The starting design is a 73-residue minibinder that lays a sheet of strands across the strands of its target, an inclusion body protein from Cystobacterineae.

Target sequence: MADTENTANVLIVVDAENLYLDYQGKFSTDSNHPVDLGEPTPYVYMFIRYDEMLSGQATDDLNIVVNTNNNIRWRITSLTGNTRFSVALNGCDILRGEGCITSPILIEPTVTVPLPSVHGNQVTVDSKQTYKDAYFQATAVNPTTTPLVYTFTFALANNDGNILSYFSWDPKITITA

Starting binder sequence: MKRRLKVYKDDDGNYVYYLEIKRGKRTVVIVVYFYPDGFIEVSFYQSDDDDDYYYYQLFSDDGLFSRYVERRR

In silico complex, binder last:
């Protein structure tokens, strides 16, 4: 069965409100020139399962550890659950270790959620809401000799869907055979 | 800024990550669960001088999620 190898799920949490406040006058709406958050940054917190973490849990410089043929999936959200200020991953570049993972690609599943209705004394499900979600995924293909360094760019947006700025930071991946 | 990270197992055997961040009058708590079936559950507690907020999200392979917001003051 060639379906699922292990998938390492990375959750990225951004302090979007303080990022908005602190970077007034420094924004960039050019996705090719995101604002570099530097290292360390207090605006990004990355999480992974304990057994897939080499170092940097709950920091901006997470170094995950995965085996070849494992998938890596990245999801992003803000401290307000993407309300008022939302964040979305935009693109990924490999700074060191090119060829050890496939190029991360954007995946946009359509999600359908049932909506309950009340008719008299009964609850029924007679409508639904459909929306698109988004995450990035890559596959680990070759072991690393030193940790792979990558740059993720994300967009900061307001409730109107306007992109206010692009930002980037540089975490790590370690791949074992 | 002061931070405290705790990693523990809950009664069901799930690994739980609790991150508390304090800066001035602002407190942020992030709680993350990674479930064996690939679901990720996260809760955000935020407080400052006047308001407390709670946010909740649930992620799965299909992108299914729940979102909940509560203002506590």
């Amino acid at each position: 069965m060639a379906d699922t190898e292990n998938t390492a799920n990375v959750l990225i949490v951004v302090d979007a409100e303080n990022l908005y406040l602190d970077y007034q006058g420094k924004f960039s709406t050019d996705s090719n020139h995101p604002v570099d958050l530097g290292e360390p940054t207090p605006y990004v917190y990355m999480f992974i399962r304990y057994d897939e973490m080499l170092s940097g849990q709950a920091t901006d410089d997470l170094n995950i550890v995965v085996n070849t043929n494992n998938n890596i999936r990245w999801r992003i959200t803000s401290l307000t659950g993407n309300t008022r200020f939302s964040v979305a991953l935009n693109g990924c570049d490999i700074l060191r270790g090119e060829g050890c993972i496939t190029s991360p690609i954007l995946i946009e599943p359509t999600v359908t959620v049932p909506l309950p209705s009340v008719h008299g004394n009964q609850v029924t499900v007679d409508s639904k809401q459909t929306y698109k979600d988004a995450y990035f995924q890559a596959t680990a293909v070759n072991p690393t000799t030193t940790p792979l360094v990558y740059t993720f760019t994300f967009a900061l947006a307001n409730n109107d869907g306007n992109i206010l700025s692009y930002f980037s930071w540089d975490p790590k991946i370690t791949i074992t055979a | 800024m002061k931070r405290r990270l705790k990693v523990y197992k809950d009664d069901d055997g799930n690994y739980v990550y609790y991150l508390e961040i304090k800066r001035g009058k602002r407190t942020v708590v992030i709680v993350v669960y990674f479930y064996p079936d690939g679901f990720i559950e996260v809760s955000f507690y935020q407080s400052d001088d006047d308001d407390d907020y709670y946010y909740y999200q649930l992620f799965s392979d299909d992108g299914l999620f729940s979102r909940y917001v509560e203002r506590r003051r």

In the middle of the sheet, binder Ile30, Val32, Phe34, Val42 and Phe44 cover a largely hydrophobic surface that includes target Leu11, Phe47 and Leu79. On one side, binder Tyr17 and Leu19 reach target Tyr50 and Tyr45, respectively. On the other, binder Gln57 and Phe59 meet target Thr77. All structures and binding outcomes here are computed predictions, and none has been measured. Each mutant is made from the baseline, meaning the best design so far, and compared with it.

Does R26Q/F59E/G63Y weaken the interaction? Binder Arg26 forms a salt bridge with target Asp15, Phe59 rests against target Leu11, Arg75 and Thr77, and Gly63 grazes target Val111 and Asp133.

Yes, predicted binding is far weaker, and the starting design remains the baseline. The binder shifts, with Gln26 hydrogen-bonding to target Asn18 and Tyr63 engaging target Arg73, Arg75 and Tyr135, while Glu59 finds no steady partner. Losing the aromatic cover over target Leu11 is a plausible cause, though the replacements cannot be separated.

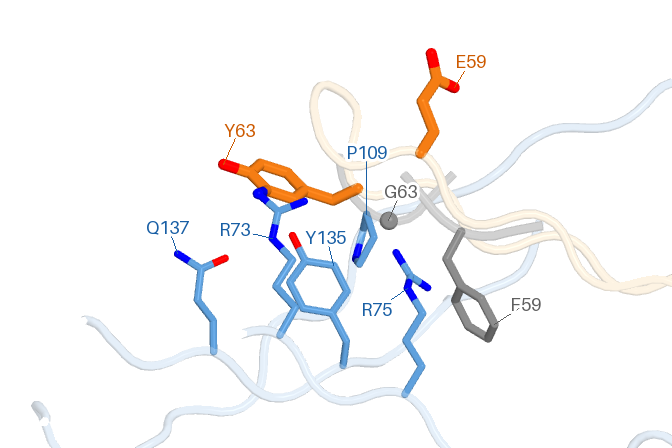
G63Y and F59E near target Arg73, Arg75 and Tyr135, with the old binder laid onto the new pose, old side chains in gray, new ones in orange and target residues in blue. These views use one predicted model apiece and draw its polar contacts as dashes; the description keeps to bonds found in a majority of the models.

What does F44S do to the interaction? Binder Phe44 lies across target Val13, Thr77, Ser78 and Leu79.

The predicted interaction holds about level, and the replacement is not kept. Ser44 hydrogen-bonds to the backbone of target Leu79, which may make up for the ring's lost packing.

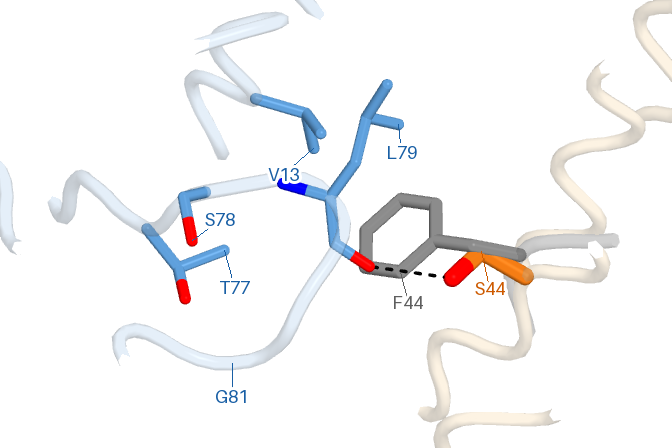
F44S beside target Val13, Thr77, Ser78 and Leu79.

How does R26Q/Q57E/L64F compare with the baseline? Binder Arg26 pairs with target Asp15, binder Gln57 hydrogen-bonds to target Thr77 and leans on Gly81, and binder Leu64 just reaches target Val111 and Tyr131.

It is predicted to roughly match the baseline, which stands. Gln26 bonds to target Asn18, Glu57 keeps both target partners, and Phe64 makes no lasting contact. Glutamate probably mimics glutamine here because it has a similar shape and can also accept a hydrogen bond.

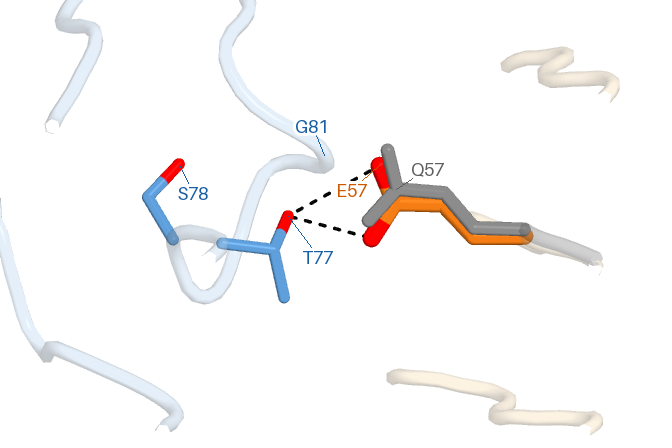
Q57E beside target Thr77, Ser78 and Gly81.

Is Q57L predicted to be an improvement? It removes the binder amide that hydrogen-bonds to target Thr77 and sits against Gly81.

Yes, predicted binding improves, and this mutant becomes the baseline. Leu57 nestles against target Thr77 and Gly81, while binder Asp61 and Leu64 gain backbone hydrogen bonds to target Arg75 and Asp133, respectively. Leucine costs less to withdraw from water than an amide, and it may also help the neighboring chain settle.

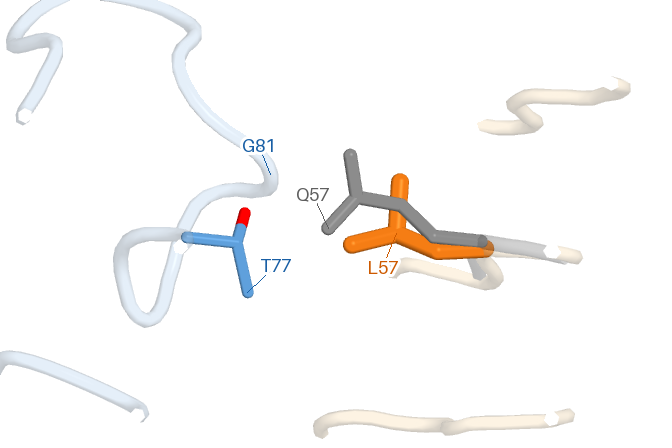
Q57L beside target Thr77 and Gly81.

Does I30N/D61S/F65M weaken the interaction? Binder Ile30 sits on target Tyr45, Phe47 and Leu79. Binder Asp61 has a salt bridge to target Arg73 and backbone hydrogen bonds to Arg73 and Arg75, while binder Phe65 brushes target Val111.

Yes, the modelled interaction is much weaker, so the baseline stays. Of the old partners at its position, Asn30 keeps only target Leu79. Ser61 retains the backbone bonds without the salt bridge, and Met65 skims target Val113. An amide on the hydrophobic patch is the likeliest problem, since the same salt bridge disappears in F44S at no evident cost.

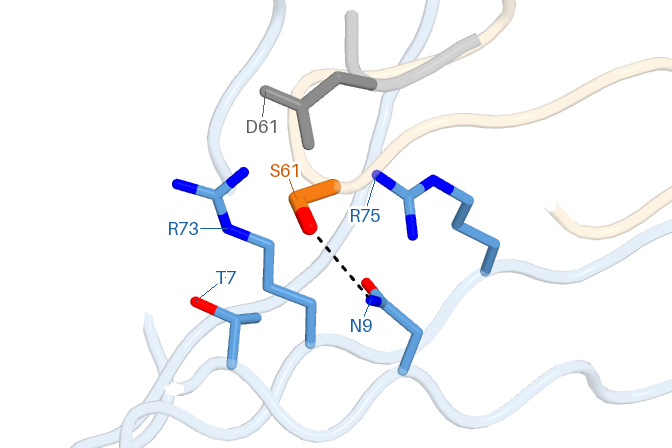
D61S near target Asn9, Arg73 and Arg75.

What does R23P/F34T/F44N do to the interaction? Binder Arg23 lightly touches target Asn18, Asp22 and Tyr43. Binder Phe34 covers target Phe47, Ile48 and Arg49, and binder Phe44 spans target Val13 and Thr77 through Leu79.

It is predicted to loosen the interaction greatly and is dropped. The binder cannot be placed reliably, so there are no new contacts to interpret. Because position 44 tolerates serine, suspicion falls more on the lost Phe34 ring or on proline disrupting a strand.

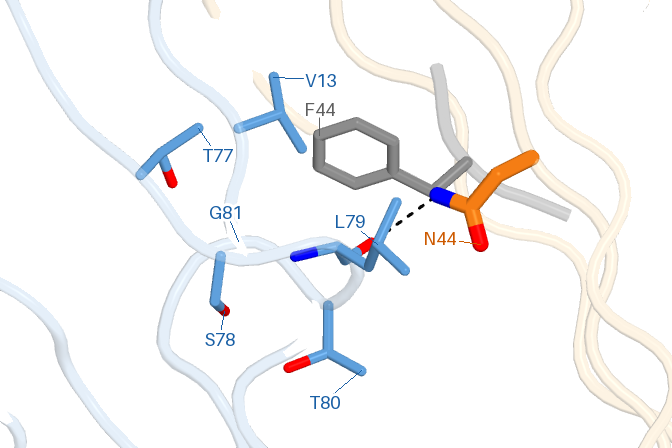
F44N with target Val13, Thr77, Ser78 and Leu79.

How does Y18S/F59W/F65V fare against the baseline? Binder Tyr18 has no steady contact with the target, Phe59 lies on target Leu11, Arg75 and Thr77, and Phe65 grazes target Val111.

It is predicted to outperform the baseline, and all three replacements are carried forward. Trp59 keeps the same partners, Val65 lightly meets target Val111, Val113 and Tyr131, and Ser18 stays out of the interface. Binder Leu57 loses its contact with target Thr77. The broader tryptophan ring may fill its site better, but no single replacement can be credited.

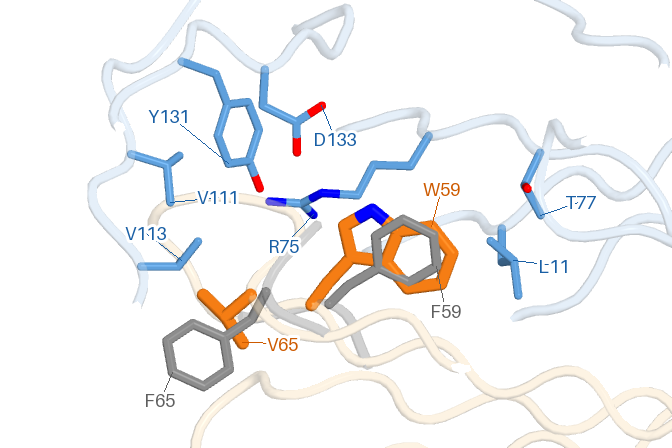
F59W and F65V with target Leu11, Arg75, Thr77, Val111, Val113 and Tyr131.

Would I40V be expected to improve on this baseline? Binder Ile40 rests against target Asn9.

No, the two are predicted to be roughly equal, and isoleucine stays. Val40 still reaches target Asn9, suggesting that the extra methyl group adds little. Elsewhere, binder Leu64 gains packing against target Tyr131 and Asp133, and binder Arg26 loses its salt bridge.

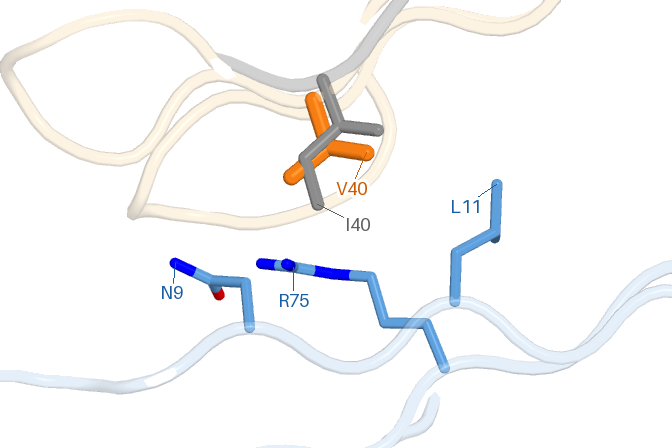
I40V near target Asn9, Leu11 and Arg75.

Does R26K weaken the interaction? In the baseline, binder Arg26 pairs its positive charge with target Asp15.

No, predicted binding is essentially unaffected, and the baseline is unchanged. Lys26 gives up the salt bridge and only brushes target Glu17. The ion pair probably contributes little, perhaps because water competes for both charges.

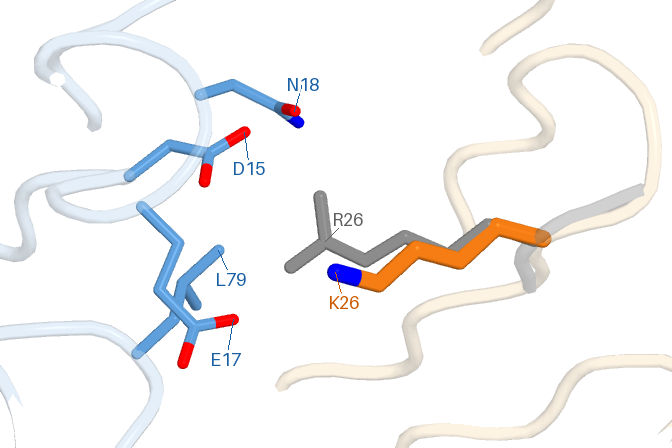
R26K near target Asp15, Glu17 and Asn18.

What does Q46Y/L57E/V65F do to the interaction? Binder Gln46 hydrogen-bonds to the backbone of target Leu79, Leu57 lies against target Gly81, and Val65 skims target Val111, Val113 and Tyr131.

It loosens the predicted interaction sharply and is set aside. Tyr46 has no stable partner, Glu57 bonds to target Thr77 but leaves Gly81, and Phe65 remains marginal. Binder Tyr55 trades its hydrogen bond to target Arg84 for one to the Gly81 backbone, which binder Arg67 releases. Losing Gln46's bond and giving up the favorable leucine may both contribute.

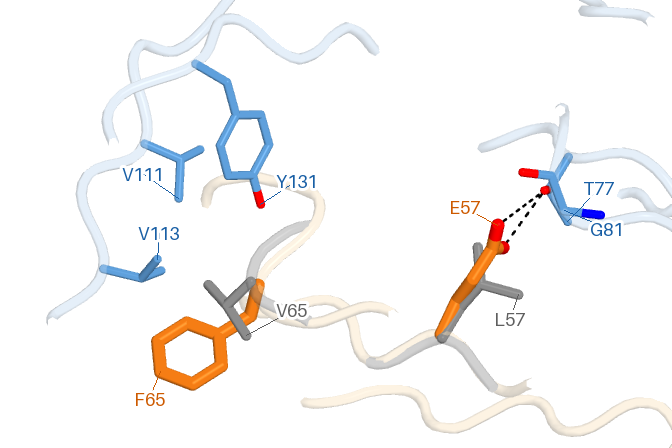
L57E and V65F with target Thr77, Gly81, Val113 and Tyr131.

How does M1Q/R3H/F34W measure up to the baseline? Binder Met1 touches target Pro42, Arg3 hydrogen-bonds to the backbone of target Ala58, and Phe34 covers target Phe47, Ile48 and Arg49.

It is predicted to underperform and is not adopted. Gln1 and His3 both switch to hydrogen bonds with target Tyr45, while Trp34 keeps the phenylalanine's partners. The cost may lie in the contacts lost near the binder's N-terminus or in a poorer fit of the bulkier ring.

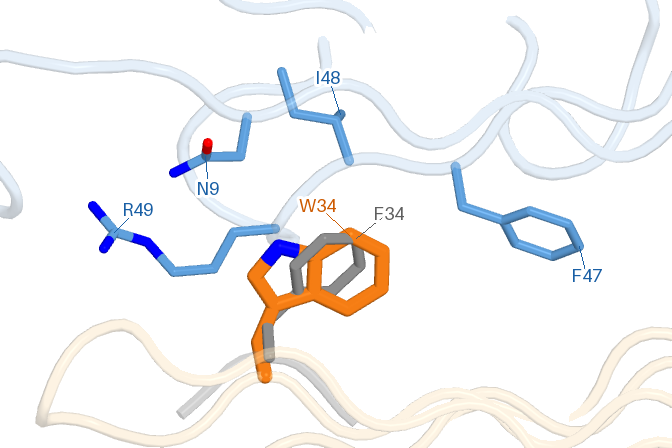
F34W beside target Phe47, Ile48 and Arg49.

Is Y15F/L19E/L64V predicted to improve on the baseline? Binder Tyr15 leans on target Tyr50, Leu19 sits on target Tyr45 and Ala58, and Leu64 makes backbone hydrogen bonds to target Tyr131 and Asp133.

No, the prediction is a large step backward, and the baseline stands. No trustworthy pose emerges to explain it. On chemical grounds Glu19 is the leading suspect, since it puts a charge where leucine meets a mostly nonpolar surface.

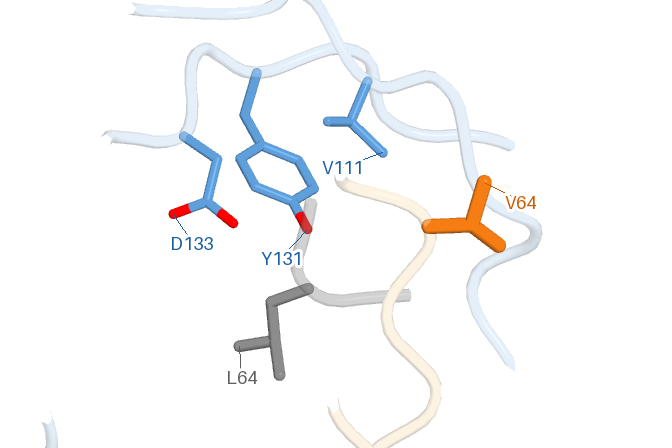
L64V, with the mutant laid onto the earlier design's pose, near target Val111, Tyr131 and Asp133.

Does Y53F weaken the interaction? Binder Tyr53 makes no consistent contact with the target.

No, the computed interaction is about the same, and tyrosine is retained. Phe53 also lacks a steady partner, so the hydroxyl probably has no role at the interface.

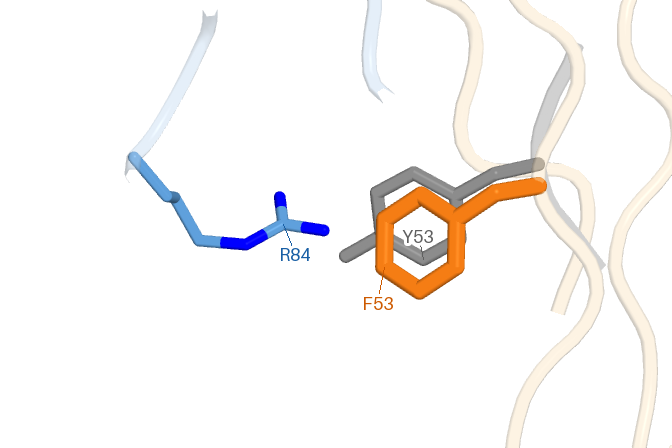
Y53F shown with target Arg84.

What does Y15H/F34V/V42Y do to the interaction? Binder Tyr15 meets target Tyr50, Phe34 lies over target Phe47, Ile48 and Arg49, and Val42 touches target Leu11.

The modelled interaction becomes far looser, and the mutant is dropped. His15 keeps target Tyr50, but Val34 no longer reaches target Phe47. Tyr42 spreads over target Leu11, Val13 and Leu79 and bonds to the Leu79 backbone, while binder Val28 and Phe44 lose contacts in that area. The tyrosine may crowd out its neighbors while the valine leaves a gap.

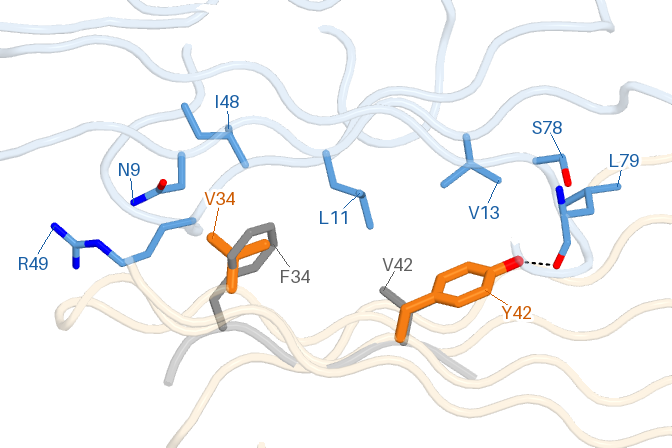
F34V and V42Y with target Leu11, Val13, Ile48, Arg49 and Leu79.

How does Y15R/Y17V/Q46R compare with the baseline? Binder Tyr15 rests on target Tyr50. Binder Tyr17 lies against target Arg49, Tyr50 and Gln57 and hydrogen-bonds to the Tyr50 backbone, while binder Gln46 bonds to the backbone of target Leu79.

It is expected to bind less well, so the baseline holds. Val17 touches target Phe47 and Gln57 but loses the hydrogen bond. Arg15 forms a salt bridge with target Asp51 yet sits close to target Arg49, and Arg46 pairs with target Glu17 yet approaches target Arg84. Repulsion between like charges and the lost bonds to the target's backbone may outweigh the new ion pairs.

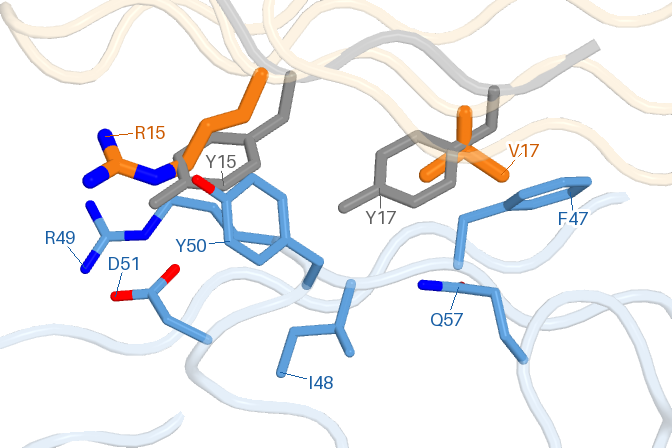
Y17V and Y15R with target Phe47, Arg49, Tyr50, Asp51 and Gln57.

The best design overall carries Y18S/Q57L/F59W/F65V. It is predicted to bind far better than the starting design, and its interface is modelled with confidence.

Final binder sequence: MKRRLKVYKDDDGNYVYSLEIKRGKRTVVIVVYFYPDGFIEVSFYQSDDDDDYYYYLLWSDDGLVSRYVERRR

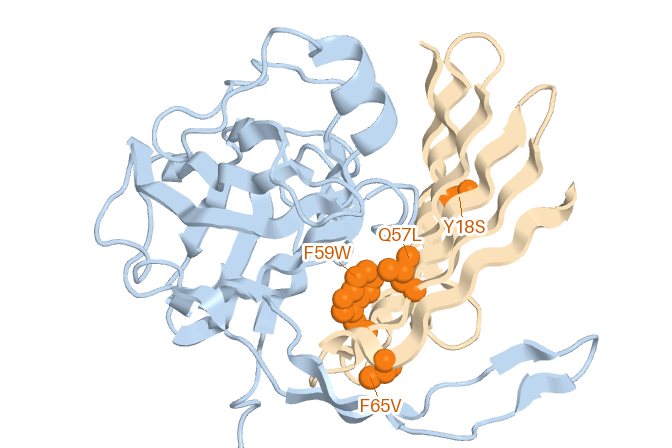
The whole final complex, with the target in pale blue, the binder in pale orange and the side chains of Y18S/Q57L/F59W/F65V as orange spheres.

For this target, the predictions favor a binder sheet with a well-fitted hydrophobic face. That means aliphatic side chains at binder positions 19, 30 and 32 over target Tyr45, Phe47, Leu79 and Leu11, with phenylalanine at 34 and a compact residue at 42. They also favor leucine at 57 against target Gly81 and a large aromatic ring at 59 over target Leu11, Arg75 and Thr77. Around this face, binder Arg3, Tyr17 and Gln46 supply hydrogen bonds to the target's backbone. Only the benefit of Leu57 is isolated by a single replacement, so the other preferences are inferred from contacts and combined changes.

Binder positions 26, 40 and 53 tolerate conservative replacements, and 44 accepts serine. The predictions argue against polar or charged residues at 19, 30 and 59, a smaller side chain at 34, extra bulk at 42, proline within a strand, and new arginines beside target Arg49 or Arg84.